Fitting a nanobody to a bacterial anti-sigma factor antagonist

The site on this bacterial anti-sigma factor antagonist posed a problem of mixed chemistry. Its largely helical surface placed leucines and isoleucines beside serines, threonines and acidic residues, so a binder had to cover greasy side chains without leaving buried polar groups short of partners. All structures and outcomes described here were computed, not measured.

Target sequence: MKIKTREVGDVTVVEINGKITIGEGDVALRNTIKELLEKGRKKIVIDMKNVSYMDSSGVGELASAYTTTKKQGGELKLANLNTKVHDLLQLTTLISIFEVFDSTAEACASFE

Starting nanobody: QWQLVESGGGLVQAGGSLRLSCTASGFTVSNRAMGWYRQTAGNEREWVAFIFPNGFIIYADSVKGRFTISRDNAKNTVYLQMNSLKPEDTAVYYCATLDPEDPGTMSWGQGTPVTVSS

In silico complex, binder last:
């Protein structure tokens, strides 16, 4: 898994490329979120466009990132879910934890 | 081949406690996200607690501070300790995970009824 970040005003877009599973980038995602929050970047969009695979442990990593962000007064939103990831969140009903957008642009706009 | 068996439900007065158990066979609970759901008459099932392989835990807002999920890996069992029960906690409680052989579906236990009387 590779993570790239970019700024859109006061919003940080975190681009995940690859798989979100046990041992695949779980540490990288946690560290990225921690660093953003330490820098005061409290508006976060996770861009899921290039996520090739996610299982139930990956849901846990997203939930952990969301919870960590909320505890520090921030907001974390999801964008660009593919059909498989969306269905996983719907099937478990854990999609209700997240605000989900069809595009990064919509997710970024939602902070206004 | 896959089986989830819930137990521990029953009738309890408001303010009381119950401990639900979910024993799995055919897979290992520590390697999977394991969840407790509940369903009231006329409504959809709703999640109440999850424990993930890395040990991270989430609770629905309606049960935070009252319910505790845990697991015993040696017994391959997940627990839901329910304290300070309210009549609105009355539901059938289900243990669930994503189906080990078909990740497009959920594997459910049979459910264990919980009734909280006022």
């Amino acid at each position: 898994m590779k993570i790239k970040t970019r700024e859109v005003g006061d919003v940080t877009v975190v681009e995940i490329n690859g798989k979100i599973t046990i041992g695949e980038g779980d540490v990288a995602l946690r560290n990225t979120i921690k660093e953003l929050l330490e820098k005061g970047r409290k508006k976060i969009v996770i861009d899921m466009k290039n996520v090739s695979y996610m299982d139930s442990s990956g849901v846990g990593e997203l939930a952990s990132a969301y919870t960590t962000t909320k505890k520090q007064g921030g907001e974390l939103k999801l964008a660009n879910l593919n059909t498989k990831v969306h269905d996983l969140l719907q099937l478990t009903t854990l999609i209700s934890i997240f605000e989900v957008f069809d595009s990064t642009a919509e997710a970024c706009a939602s902070f206004e | 081949q896959w089986q989830l068996v819930e137990s521990g439900g029953g009738l309890v007065q408001a303010g009381g406690s119950l401990r639900l158990s979910c024993t799995a066979s055919g897979f290992t609970v520590s390697n999977r996200a394991m969840g407790w759901y509940r369903q009231t008459a006329g409504n959809e099932r709703e999640w109440v607690a999850f424990i993930f392989p890395n040990g991270f835990i989430i609770y629905a807002d309606s049960v935070k501070g009252r319910f505790t999920i845990s697991r015993d890996n040696a017994k391959n069992t997940v627990y839901l300790q329910m304290n300070s029960l309210k009549p609105e906690d009355t539901a059938v409680y289900y243990c669930a995970t994503l189906d080990p052989e078909d990740p497009g579906t959920m594997s459910w236990g049979q459910g264990t009824p919980v009734t909280v009387s006022s």

Residues are numbered sequentially along each chain, not by an antibody scheme. Each candidate was made by mutating the template, meaning the best nanobody so far.

The first candidate carried F50V/F52Y in the CDR2 loop, where Phe50 had rested on target Leu94 and Phe52 on target Val59 and Gly60. It came out far behind in the prediction, with no reliable bound arrangement. Lost hydrophobic cover or a buried hydroxyl could have been responsible.

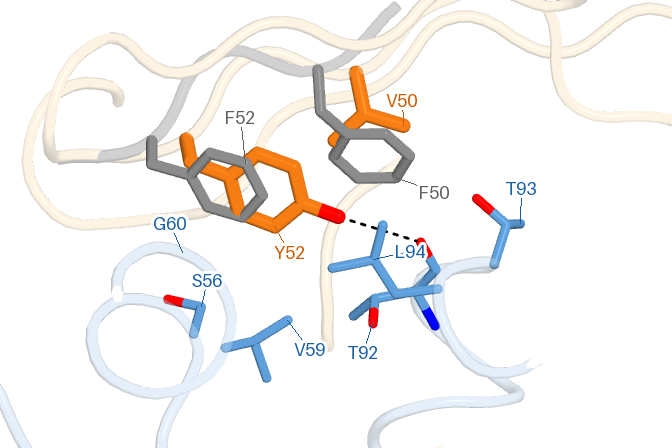
F50V/F52Y near target Val59, Gly60 and Leu94, with old side chains gray, new ones orange and target residues blue. Each close-up shows one of several predicted models, with close polar atoms joined by dashes; the discussion ignores those that don't recur across predictions.

A33N/M106F changed Ala33 in CDR1, which touched target Ser56 and hydrogen-bonded to it through its own backbone, and Met106 in CDR3, which lay against target Leu91. The pair was expected to hurt badly. The nanobody could not be placed with confidence, leaving the two effects unresolved.

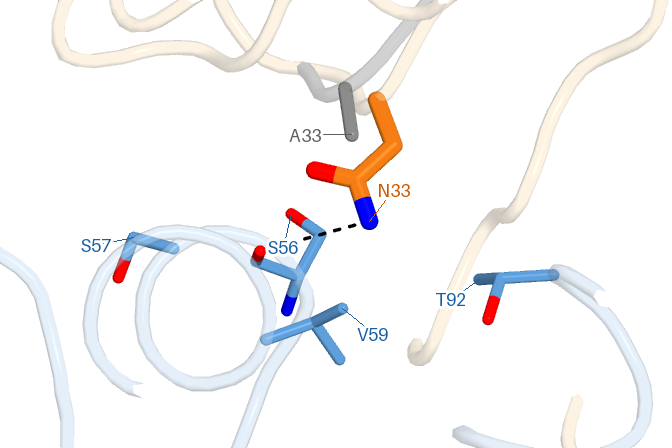
A33N beside target Ser56, Ser57, Val59 and Thr92.

I58L/M106I replaced binder Ile58, which grazed target Ala63, Leu94 and Ile97, along with the methionine on target Leu91. This candidate came out about level. Leu58 remained peripheral and Ile106 kept the methionine's contact, suggesting that both positions tolerated conservative hydrophobic swaps.

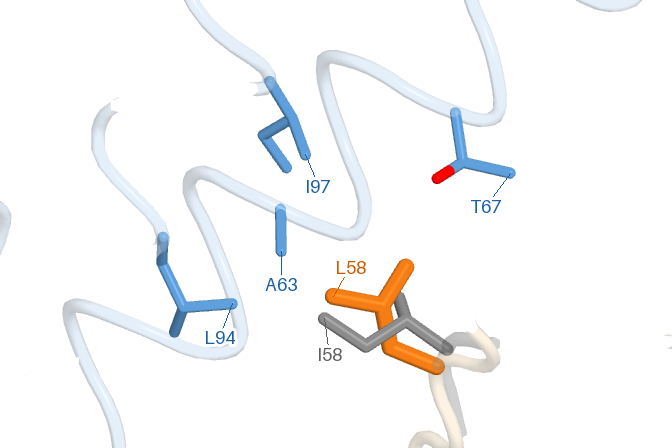
I58L beside target Ala63, Thr67, Leu94 and Ile97.

Before F56M/P103Y, binder Phe56 covered target Ala63, Ser64 and Thr67, while Pro103 only brushed target Leu91. The prediction hardly moved. Tyr103 reached target Tyr53, Met54, Lys84 and Leu88 and hydrogen-bonded to the Met54 backbone, but Met56 lost target Ala63 and binder Leu98 lost target Leu91. Gains and losses may have cancelled.

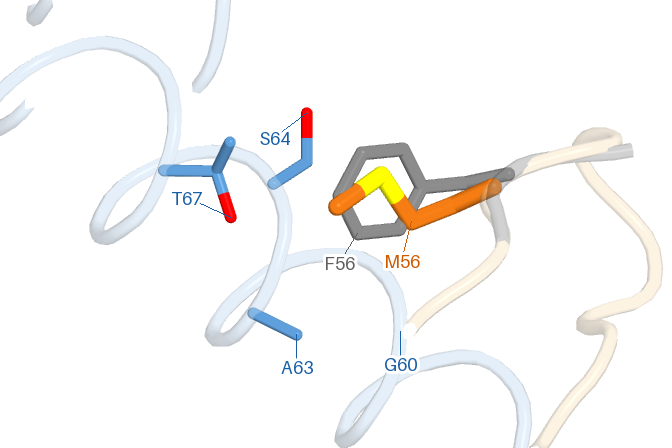
F56M beside target Gly60, Ala63, Ser64 and Thr67.

F56N/I58A removed that same ring from the target's Ala63 to Thr67 stretch and shortened the lightly engaged binder Ile58. The candidate fell far behind in the prediction and gave no dependable complex. Stripping hydrophobic surface from two neighbors probably left too little to cover the helix.

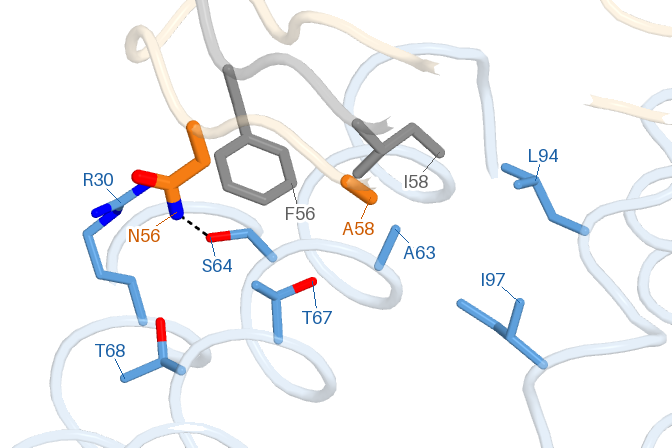
F56N/I58A near target Ala63, Ser64, Thr67, Leu94 and Ile97.

F52T altered only the ring lying over target Val59 and Gly60. This single mutation was expected to hurt greatly, and no convincing placement emerged. Glycine leaves a flat opening on a helix, which a phenyl ring could plausibly cover far better than a short, branched threonine.

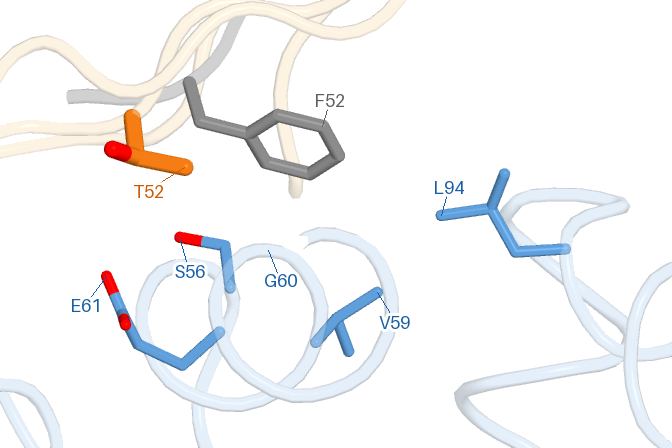
F52T beside target Val59, Gly60 and Leu94.

P53L/I58V changed binder Pro53, which sat against target Ile22 and Ser57, and trimmed the peripheral Ile58. It came out behind in the prediction. Leucine may have crowded the proline's niche, though there was no trustworthy structure to check.

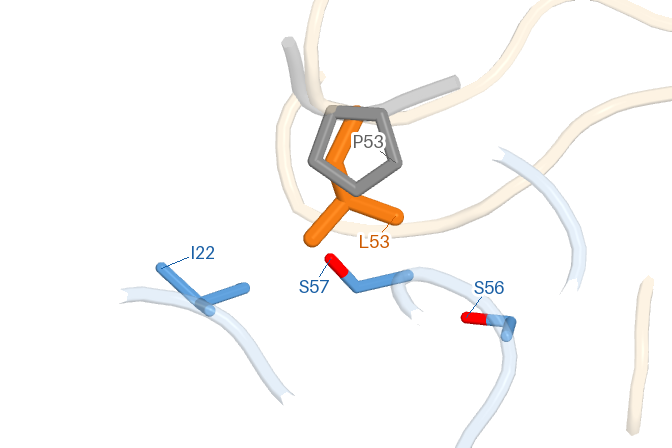
P53L beside target Ile22, Ser56 and Ser57.

A33N/T105S replaced the alanine on target Ser56 and binder Thr105, which skimmed target Leu91. The combination was expected to hurt. Its bound geometry was uncertain, so contacts offered no explanation.

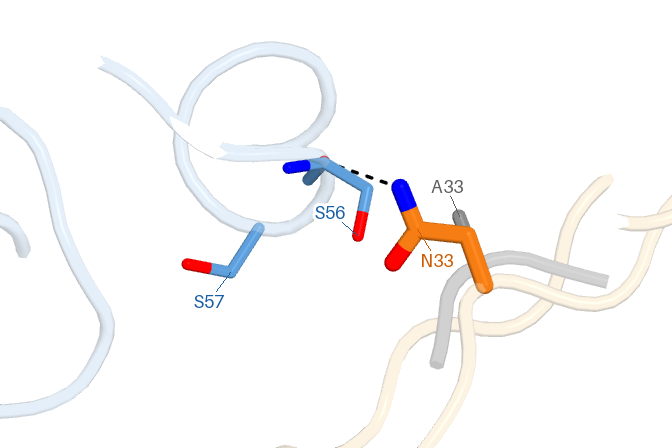
A33N beside target Ser56 and Ser57.

A33N/I58L paired the same mutation next to target Ser56 with a swap of the isoleucine near target Leu94 and Ile97. The prediction put it behind the template, without a settled complex. Because I58L had been tolerated earlier, suspicion fell on the asparagine.

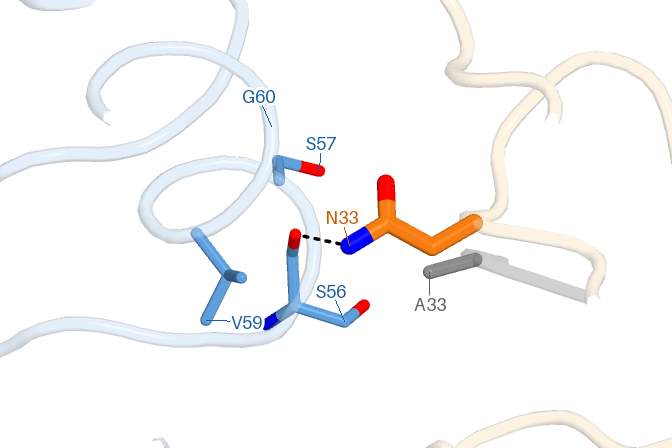
A33N beside target Ser56, Ser57, Val59 and Gly60.

F56L/I58W exchanged the ring on target Ala63, Ser64 and Thr67 and the isoleucine at the edge of target Leu94 and Ile97. It came out behind in the prediction. Trp58 lay against target Ala63, Leu94, Ile97 and Phe98 and hydrogen-bonded to target Thr67, while Leu56 no longer reached that threonine and binder Leu98 lost target Leu91. Those losses may have outweighed the tryptophan's new contacts.

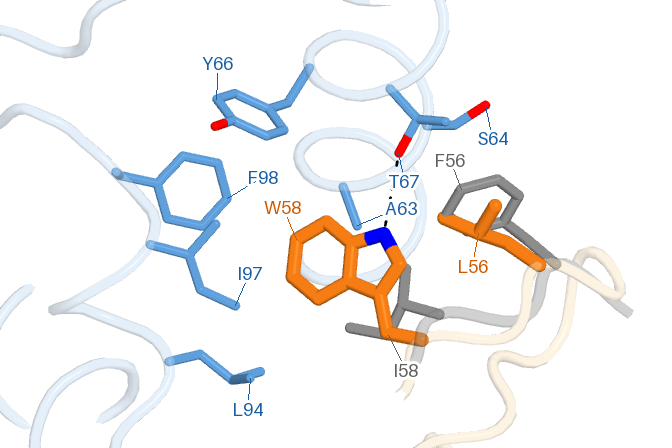
F56L/I58W near target Ala63, Ser64, Thr67, Leu94, Ile97 and Phe98.

F52M/L98F altered the ring over target Val59 and Gly60 together with binder Leu98, which nestled among target Ser56, Leu88, Leu91 and Thr92. It came out far behind in the prediction and could not be reliably positioned. Losing the flat ring, overfilling the leucine's space, or both could explain this.

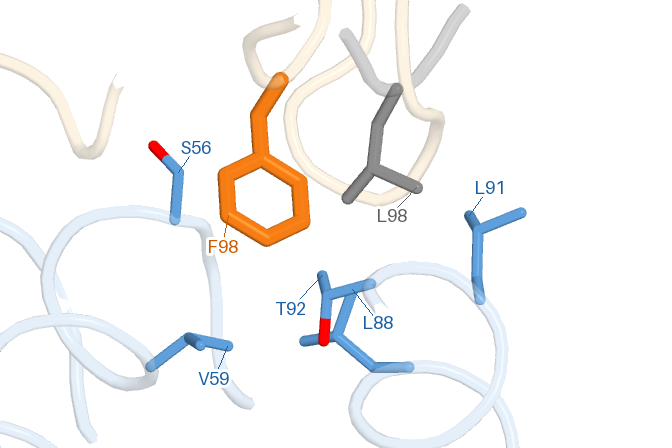
L98F beside target Ser56, Leu88, Leu91 and Thr92.

A33Q/I58V lengthened the side chain on target Ser56 and shortened the one grazing target Leu94 and Ile97. These mutations were expected to hurt severely, and the complex was poorly defined. Like asparagine, glutamine may have brought an amide into a space without suitable hydrogen-bond partners.

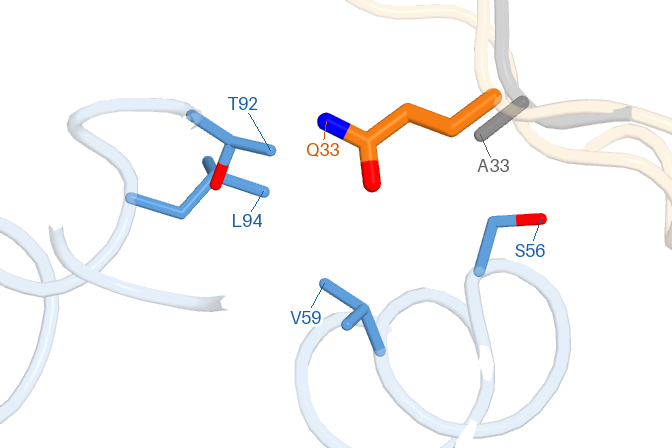
A33Q beside target Ser56, Val59, Thr92 and Leu94.

P53S/P103E replaced two binder prolines, one against target Ile22 and Ser57 and the other just reaching target Leu91. The prediction was essentially unchanged. Ser53 touched its neighbors only lightly, while Glu103 hydrogen-bonded to target Tyr53, perhaps offsetting the looser packing.

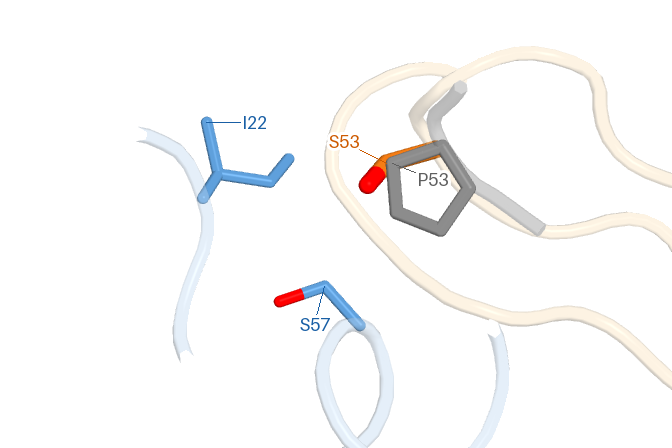
P53S beside target Ile22 and Ser57.

N31S/A33N changed binder Asn31, in faint contact with target Ile22, and the alanine on target Ser56. The candidate landed far behind in the prediction, with no credible placement. Every candidate bearing asparagine at position 33 had fallen behind, implicating it without isolating it. The starting nanobody was still the template.

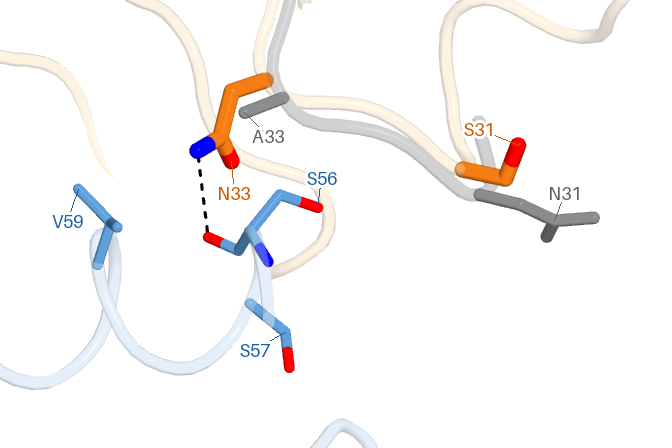
N31S/A33N near target Ser56, Ser57 and Val59.

G104T added a side chain to a CDR3 glycine that scarcely reached target Leu91. It was expected to help, and this candidate became the template. Thr104 was no more engaged than glycine, but contacts shifted elsewhere. Binder Phe50 gained target Thr92 and Thr93, and Phe52 gained target Thr92. Binder Tyr37 lost its hydrogen bond to the target Thr92 backbone, and Trp47 left target Leu94 and Ile97. The benefit was presumably indirect, perhaps from a less flexible loop.

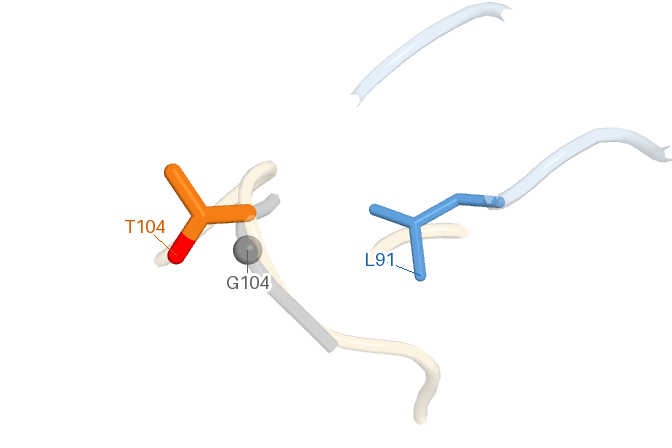
G104T beside target Leu91.

A33L/P103E replaced the alanine whose backbone bonded to target Ser56 and the proline brushing target Leu91. It came out ahead in the prediction, and both mutations joined G104T in the template. Leu33 rested on target Ser56, and Glu103 hydrogen-bonded to that serine's backbone and side chain. Binder Tyr37 and Trp47 recovered their earlier contacts, although some CDR2 contacts were lost. Leucine's acceptance suggested that polarity, more than size, had troubled the amides at position 33, but neither mutation could be credited alone.

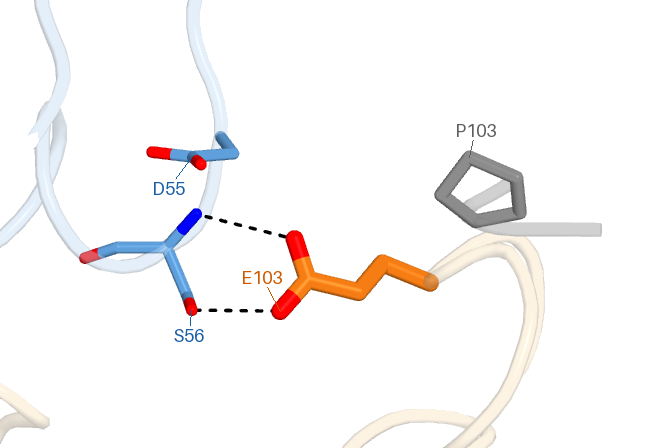
P103E beside target Asp55 and Ser56.

T104G/M106I restored glycine where threonine skimmed target Leu91 and replaced the methionine lying on that leucine. The pair was expected to hurt greatly. Both positions kept their contacts, and binder Pro53 merely lost target Ser57, which hardly explained so large a drop. Since M106I had been tolerated before, renewed loop flexibility was a plausible cause.

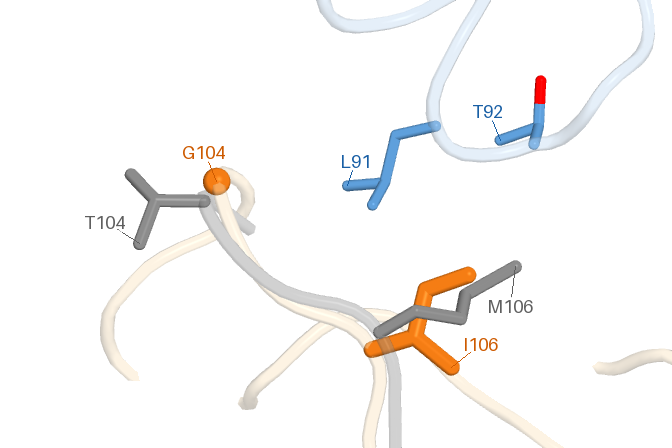
T104G/M106I beside target Leu91 and Thr92.

P53S/I58Y changed the proline now against target Ser56 and Ser57 and the isoleucine loosely bordering target Ala63, Thr67 and Ile97. The prediction put it ahead, and both mutations were kept. Ser53 made only glancing contacts, whereas Tyr58 settled onto target Thr93, Leu94 and Ile97. Binder Leu33 moved from target Ser56 to Thr92, Phe50 and Phe52 regained threonine contacts, Tyr37 again lost its hydrogen bond, and Trp47 left target Leu94. Broader cover of this patch may have helped, though tyrosine was never tested alone.

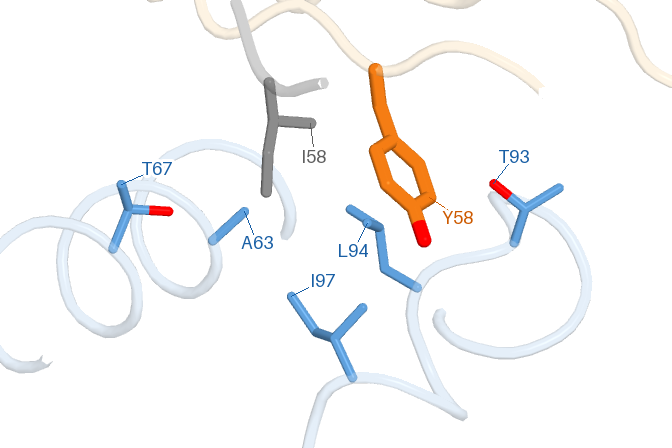
I58Y beside target Thr93, Leu94 and Ile97.

That candidate was the best overall. Carrying A33L/P53S/I58Y/P103E/G104T, it came out far ahead of the starting nanobody in the prediction, with a confidently modelled interface.

Final nanobody: QWQLVESGGGLVQAGGSLRLSCTASGFTVSNRLMGWYRQTAGNEREWVAFIFSNGFIYYADSVKGRFTISRDNAKNTVYLQMNSLKPEDTAVYYCATLDPEDETTMSWGQGTPVTVSS

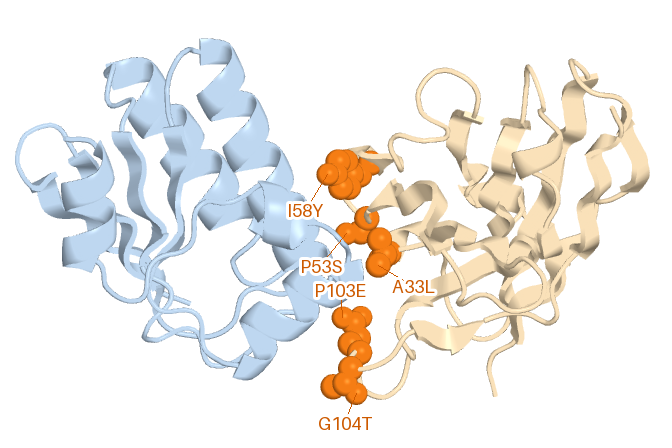
The final complex, with the target pale blue, the binder pale orange and the side chains that differ from the start as orange spheres.

The predictions favored an aromatic CDR2 face, with Phe50 on target Thr92 and Thr93, Phe52 over target Val59 and Gly60, Phe56 on target Ala63 and Ser64, and Tyr58 on target Thr93, Leu94 and Ile97. Phe52 had the most direct support. Around that face they favored nonpolar side chains, with Leu33 against target Thr92 and Leu98 and Met106 against target Leu91. Polar partners completed the fit, as binder Asn54 bonded to target Glu61, Ser64 and the Gly60 backbone, and Glu103 to the target Ser56 backbone. Threonine was preferred to glycine at binder position 104 despite making little contact. The predictions argued against threonine at 52 and, from paired mutations only, against amides at 33, leucine at 53, phenylalanine at 98, and shrinking the rings to valine at 50 or to leucine or asparagine at 56.